# Substitutions in a minibinder against a Herbaspirillum protein

The target is an aspartyl/asparaginyl beta-hydroxylase domain-containing protein from Herbaspirillum.

Target sequence: MPPFQYIASHLHLRPLEEHWQSIRDEYLQAAHRVVEWPEKDLHNGLWDVLGVHYPDQRMPGEMLCPVTHAIVRQIPGLFMAGFSVLRPGAMILPHRGAVEGVWRVHLGLICPPGAWLEVEGQRHVAREGKIVVFDDLRIHAAANQDDSDRVVLIVDVWKDGHSP

Starting binder sequence: MIFEDLDLSDEAYVRLLSRRMDRLFREALRYARRRDDGDPQAAFLFHRLKPRFKRDLRILKEIGGGSEDYDILAAFRRELE

The two are predicted to dock like this:
Amino acid sequence: MPPFQYIASHLHLRPLEEHWQSIRDEYLQAAHRVVEWPEKDLHNGLWDVLGVHYPDQRMPGEMLCPVTHAIVRQIPGLFMAGFSVLRPGAMILPHRGAVEGVWRVHLGLICPPGAWLEVEGQRHVAREGKIVVFDDLRIHAAANQDDSDRVVLIVDVWKDGHSP
Amino acid sequence: MIFEDLDLSDEAYVRLLSRRMDRLFREALRYARRRDDGDPQAAFLFHRLKPRFKRDLRILKEIGGGSEDYDILAAFRRELE
């Protein structure tokens, strides 16, 4: 199975690409509210996050990013969503994710060309307004070798349309 | 897992994994307290740590490590379940 999939294989994700500029604008208004990604063994301290959605739990994005919150709630099988920020010099070490049965979706919001995601040795550079979908249980890594932030919206969706 | 790629004895691997789980547990407790005090960002951070801890615990049990002997792990199981 190829490591990266795109919108053509996941048409239910179309609202993300259709509304990406509104999502980026909300991120920019809330950018001061991001905090360090808590799995500190995975990175060099330059990876930040802001939570938008999680089942049965209030998230900061419900108040801070109501348009983004409404957009992700349209997605069938939504598990969680949050903004993911790689500062200049950020490194995320090779690892596997911890949740079985999800597709991880990245929507590009701020995408300098020197930032990349690598899944099983294959590299992807995010594009503003475009999604990439991958299985984060495959070994993956990331880095930002550019001089500006790389920002994506992470959306995890259940592969079977519902939690196991 | 990064250290899963190292050529380690089972005993060394158990020690490294247990140390990571101890760190994850302490941080998860801090976030859980802040969540209970009404901080929704702490709730999100807790939910990023919880699946990692559960996966590490499962791996430790599979290799026969000391997860049954940790008082910290027993307390954390209630929060995870």

Nothing here is measured: every structure and outcome is a computed prediction.

## Trial 1: Leu45Met

Leu45, on the binder's second helix, rests against target Val35 and Pro38. What happens to binding in the Leu45Met variant?

Prediction: It likely goes up. Methionine keeps both partners, while binder Phe44 gains target Ala81 and binder His47 loses its packing against target Gln57. The flexible chain may fit this nonpolar patch more comfortably. This variant becomes the parent sequence, the running best on which new substitutions are made.

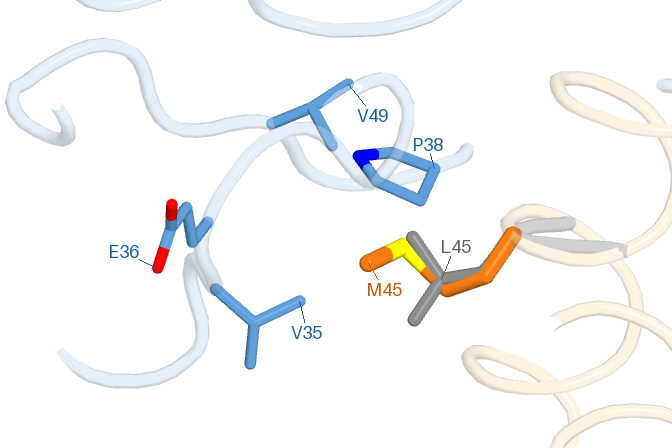
Leu45Met, with the old side chain gray, the new one orange, and target Val35, Glu36, Pro38 and Val49 blue. In every panel, a dashed line is a polar contact in that particular model; the text follows the consensus of the predictions, so the two can differ.

## Trial 2: Gln41Glu+Met45Phe

Binder Gln41 touches target Val35, Leu50 and Pro60 and hydrogen-bonds to the backbone of Val49 and Gly51. Binder Met45 meets target Val35 and Pro38. Can Gln41Glu+Met45Phe be regarded as beneficial for engaging the target?

Prediction: No, it is highly detrimental, and no reliable arrangement emerges. Glutamate lacks glutamine's hydrogen-bond donor and phenylalanine adds rigid bulk; either could be responsible. Neither is kept.

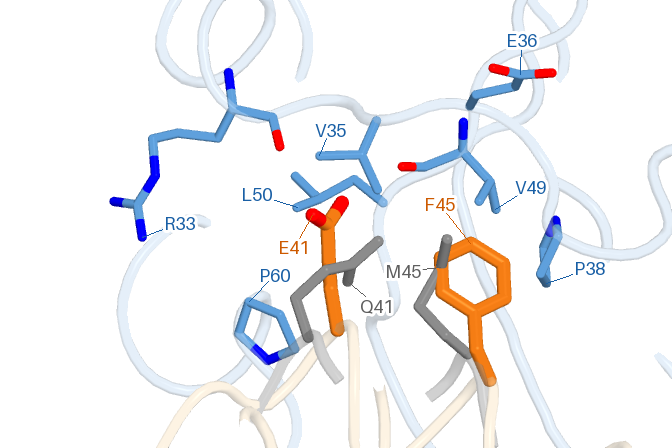
Gln41Glu+Met45Phe overlaid on the parent pose, near target Val35, Pro38, Val49 and Pro60.

## Trial 3: Gln41Phe+Arg58Glu

Along the binder's second helix, Gln41 bonds to the target backbone and Arg58 forms a salt bridge with target Glu100. Does Gln41Phe+Arg58Glu lose or gain affinity relative to the parent sequence?

Prediction: It loses much of its modelled affinity and is dropped. Its placement is uncertain, but lost hydrogen bonds or repulsion from target Glu100 could contribute.

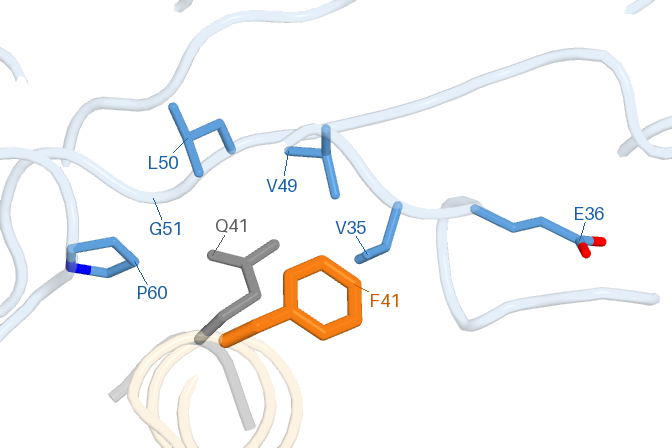
Gln41Phe overlaid on the parent pose, near target Val49, Leu50 and Gly51.

## Trial 4: Arg55Ala

Arg55, also on the second helix, lies against Ala98 in a target loop. What happens to binding when the binder carries Arg55Ala?

Prediction: Binding probably deteriorates sharply, and the binder cannot be placed with confidence. The contact with Ala98 does not explain so large an effect. Arg55 stays in the parent sequence.

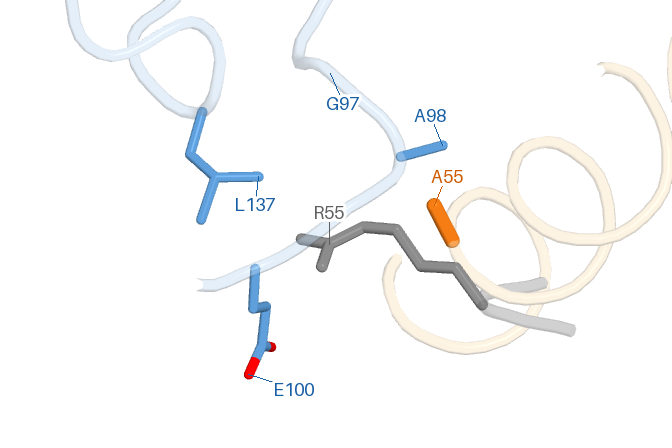
Arg55Ala beside target Gly97, Ala98 and Glu100.

## Trial 5: Arg30Ser+Gln41Met

Arg30, on the binder's first helix, has no consistent target partner, whereas binder Gln41 hydrogen-bonds to a target strand. Would Arg30Ser+Gln41Met tighten or loosen the grip?

Prediction: It is expected to loosen it greatly, leaving no dependable pose, and the pair is discarded. Methionine approximates glutamine's size but lacks its amide. That is a plausible cause, although Arg30Ser cannot be excluded.

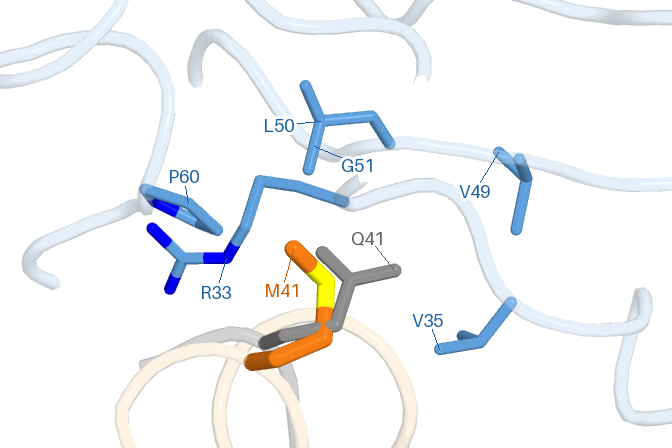
Gln41Met overlaid on the parent pose, near target Val35, Val49 and Gly51.

## Trial 6: Arg58Lys

Binder Arg58 pairs with Glu100 on a target loop. If Arg58Lys were made, would binding suffer?

Prediction: No, computed binding would hold about steady. Lysine keeps the positive charge but makes no persistent target contact, suggesting that this salt bridge contributes little. The parent sequence is unchanged.

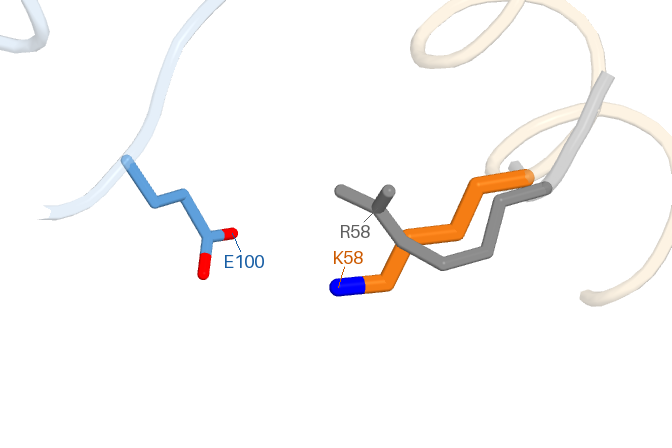
Arg58Lys with target Glu100.

## Trial 7: Ile2Val

Ile2, in the binder's opening loop, touches target Leu93, Pro94 and His95. What happens to binding in the Ile2Val variant?

Prediction: It likely stays put. The smaller valine still touches His95 and makes a backbone-to-backbone hydrogen bond with Pro94, perhaps offsetting the lost packing. Ile2 is retained.

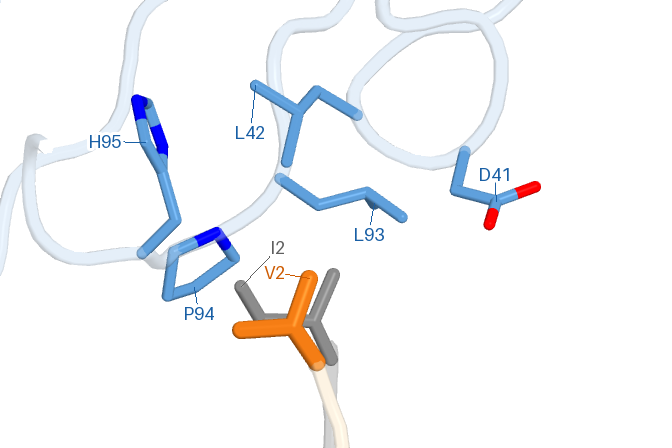
Ile2Val beside target Leu93, Pro94 and His95.

## Trial 8: Glu27Arg

Glu27, on the binder's first helix, only grazes target Lys40. Can Glu27Arg be regarded as beneficial for engaging the target?

Prediction: No, it is strongly detrimental, and the complex has no trustworthy geometry. Placing a positive charge near Lys40 may cause repulsion, which needs no close contact. Glu27 stays.

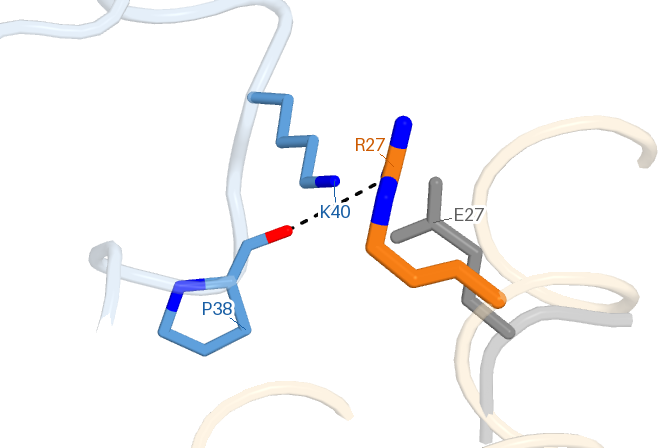
Glu27Arg near target Pro38 and Lys40.

## Trial 9: Phe44Asp

Phe44, on the binder's second helix, nestles among target Val49, Gly51, Met59, Met80 and Ala81. Does Phe44Asp lose or gain affinity relative to the parent sequence?

Prediction: It loses a great deal of computed affinity, has no clear docking position and is rejected. Aspartate would probably leave this largely nonpolar pocket unfilled while bringing in a charge that is costly to bury.

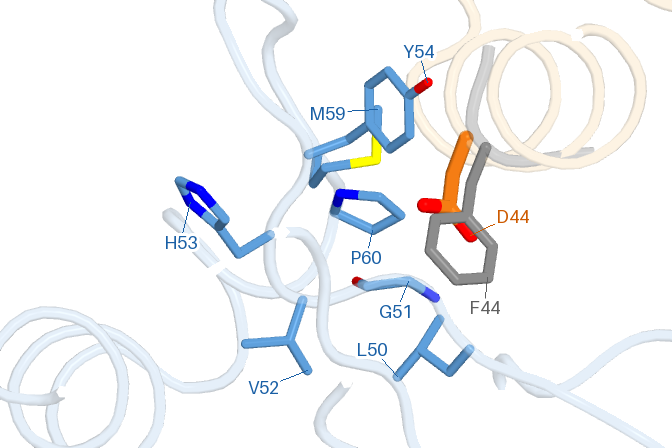
Phe44Asp overlaid on the parent pose, near target Gly51, Tyr54 and Met59.

## Trial 10: Met45His

Binder Met45 covers target Val35 and Pro38. What happens to binding when the binder carries Met45His?

Prediction: Binding probably deteriorates severely. The new contacts cannot be read reliably, but a rigid, polar ring may fit poorly where a flexible chain lies easily. Met45 remains.

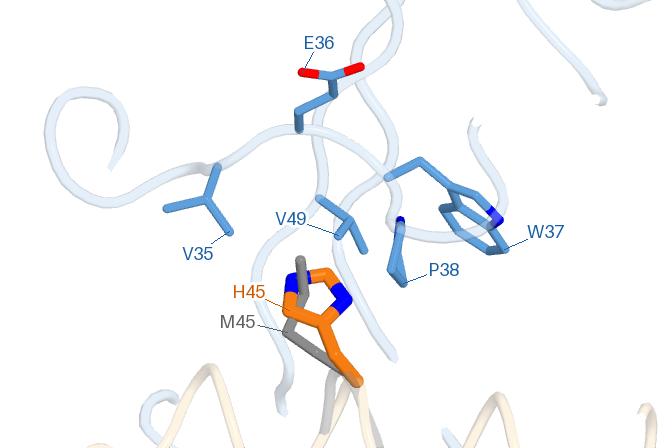
Met45His overlaid on the parent pose, near target Val35, Pro38 and Val49.

## Trial 11: Arg20Tyr+Arg48Lys

Arg20, on the binder's first helix, brushes target Asp41. Arg48, on its second, leans on target Trp37, Pro38 and Met80. Would Arg20Tyr+Arg48Lys tighten or loosen the grip?

Prediction: It would loosen the modelled grip markedly, leaving the pose unresolved. Tyrosine removes a positive charge near Asp41, and lysine may pack less well than arginine against Trp37. The effects cannot be separated, and neither substitution is kept.

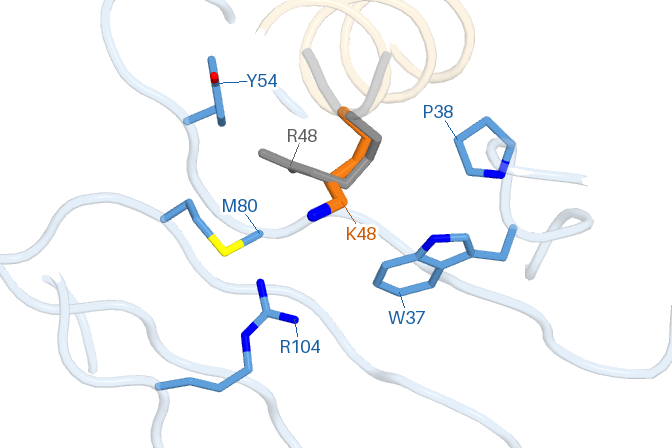
Arg48Lys beside target Trp37, Pro38 and Met80.

## Trial 12: Ile2Met+Phe44Leu

Binder Ile2 lies along target Leu93 to His95, and binder Phe44 occupies the pocket lined by target Met59 and Met80. If Ile2Met+Phe44Leu were made, would binding suffer?

Prediction: Yes, modelled binding would suffer badly, with no convincing placement. Leucine is hydrophobic but may not fill the space of a flat aromatic ring, though Ile2Met could also contribute. The parent sequence stands.

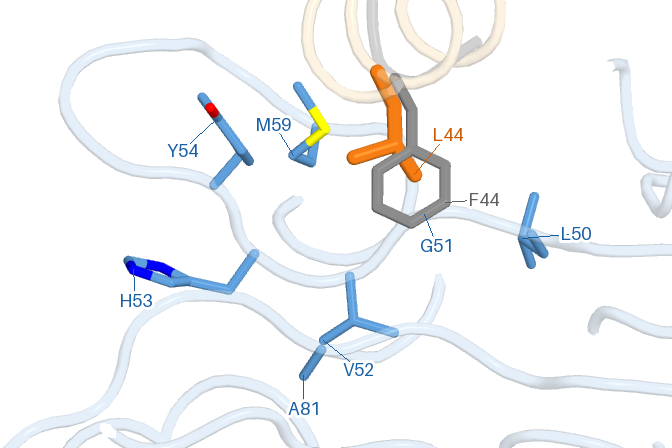
Phe44Leu overlaid on the parent pose, near target Gly51, Met59 and Ala81.

## Trial 13: Met1Val+His47Asn

Binder Met1 skims target Leu93 and Pro94. His47, on the binder's second helix, touches target Tyr54 and hydrogen-bonds to Gln57. What happens to binding in the Met1Val+His47Asn variant?

Prediction: It likely goes far down, and both substitutions are dropped. Asn47 preserves histidine's contacts, and Val1 still skims Leu93. Binder Ile2, Phe44 and Arg48 lose target Leu93, Ala81 and Met80 respectively, while binder Glu27 gains a salt bridge with target Lys40. These modest shifts do not readily explain the decline.

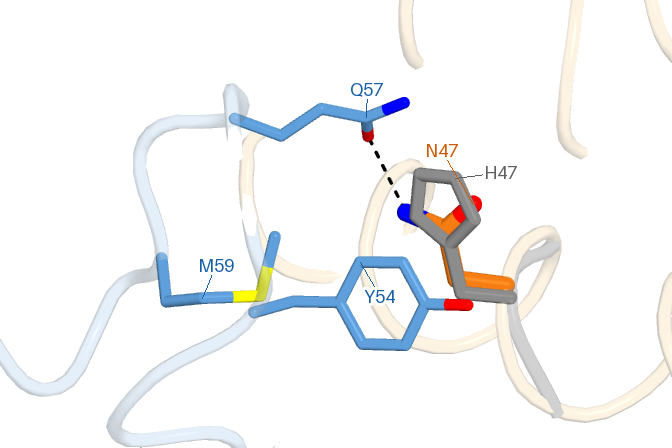
His47Asn beside target Tyr54, Gln57 and Met59.

## Trial 14: Arg48Ile

Binder Arg48 lays its long, charged side chain against target Trp37, Pro38 and Met80. Can Arg48Ile be regarded as beneficial for engaging the target?

Prediction: Yes, it is beneficial. Isoleucine keeps Trp37 and Pro38 and trades Met80 for Glu39, while binder Phe44 exchanges target Ala81 for Leu50. A compact hydrocarbon may suit the tryptophan and proline rings better than a charged group does. Ile48 joins Met45 in the parent sequence.

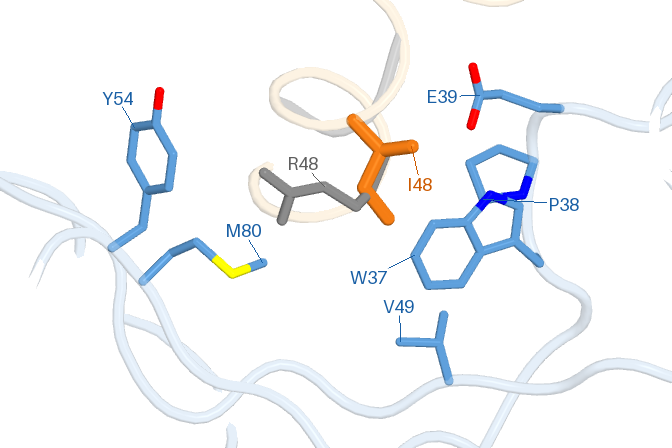
Arg48Ile beside target Trp37, Pro38, Glu39 and Met80.

## Trial 15: Pro40Glu+Met45Asn

Pro40, early in the binder's second helix, touches target Met59 and Pro60. Binder Met45 now contacts target Val35, Pro38 and Val49. Does Pro40Glu+Met45Asn lose or gain affinity?

Prediction: Neither gain nor loss is expected, and the pair is not adopted. Glu40 keeps proline's partners and adds packing and a salt bridge with target Arg58. Asn45 retains only Pro38 and, among other shifts, binder Gln41 loses its hydrogen bond to target Val49. Gains and losses may cancel.

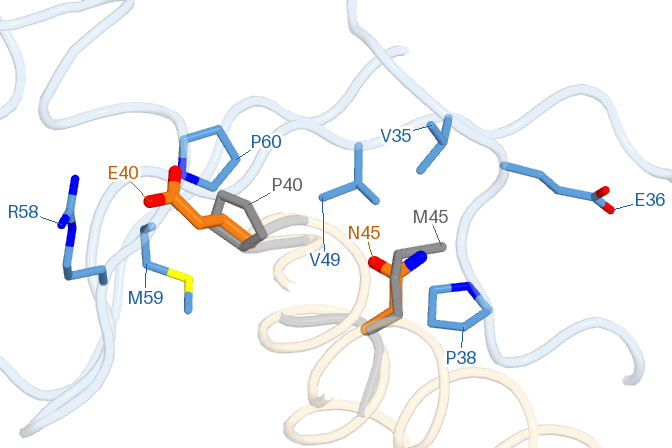
Pro40Glu+Met45Asn near target Pro38, Arg58, Met59 and Pro60.

## Trial 16: Pro40Glu

Binder Pro40 still sits against target Met59 and Pro60. What happens to binding when the binder carries Pro40Glu alone?

Prediction: Binding probably stays level, so Pro40 is kept. Glutamate touches target Arg58, Met59 and Pro60, this time without a salt bridge. Comparison with the previous trial suggests that Asn45 costs little in this background.

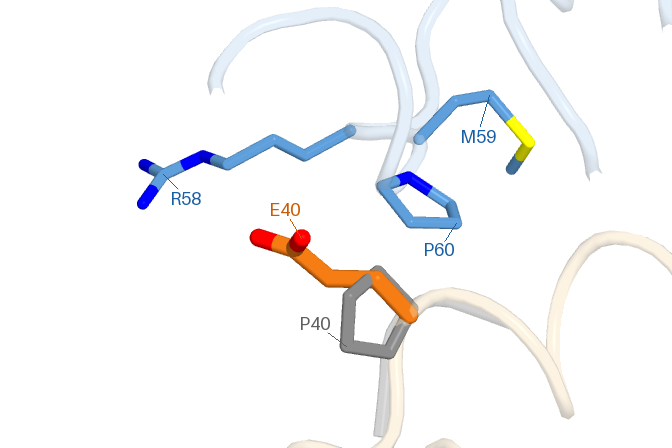
Pro40Glu beside target Arg58, Met59 and Pro60.

## Trial 17: Pro51Asn+Arg55Ala

Pro51, within the binder's second helix, touches target Ala98 and Val99. Binder Arg55 also meets Ala98, close to the like charge of target Arg96. Would Pro51Asn+Arg55Ala tighten or loosen the grip?

Prediction: It is expected to tighten it, and both substitutions are kept. Asn51 hydrogen-bonds to target Tyr54 and touches Val99, while Ala55 retains Ala98. The new bond, a more regular helix without proline, or relief of repulsion could each help. Yet Arg55Ala alone fares far worse in trial 4, so its effect apparently depends on Asn51, Ile48 or both. Neither new substitution can take sole credit.

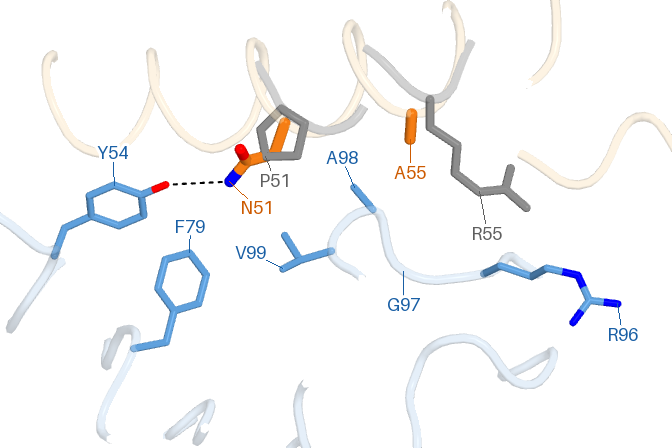
Pro51Asn+Arg55Ala near target Tyr54, Arg96, Ala98 and Val99.

## What this target wants from a binder

The best design overall carries Leu45Met+Arg48Ile+Pro51Asn+Arg55Ala. It is predicted to be far better than the starting binder, with a confidently modelled interface.

Final sequence: MIFEDLDLSDEAYVRLLSRRMDRLFREALRYARRRDDGDPQAAFMFHILKNRFKADLRILKEIGGGSEDYDILAAFRRELE

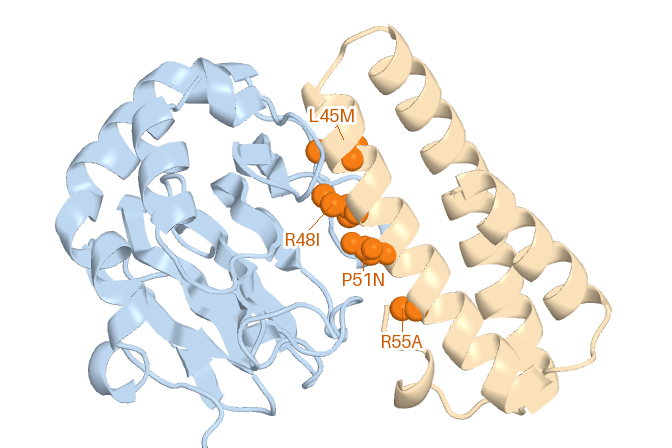
The whole final complex, with the target pale blue, the binder pale orange and the substituted side chains as orange spheres.

The predictions favor an interface carried by the binder's second helix. At its center, aromatic Phe44 fills the pocket by target Met59 and Met80, and the amide of Gln41 bonds to the backbone of target Val49 and Gly51. Every variant altering either position fares far worse, although only Phe44Asp is tested alone.

Against the target loop from Val35 to Glu39, the predictions favor flexible methionine at binder position 45 and nonpolar isoleucine at 48. Near target Tyr54 and Ala98, they favor binder Asn51 and Ala55 together, with His47 retained. Binder positions 2, 40 and 58 tolerate valine, glutamate and lysine respectively, without predicted gain.

The predictions argue against an acid at binder position 44, rings at 45, a positive charge at 27 near target Lys40, and trimming Arg55 without the accompanying changes along its helix.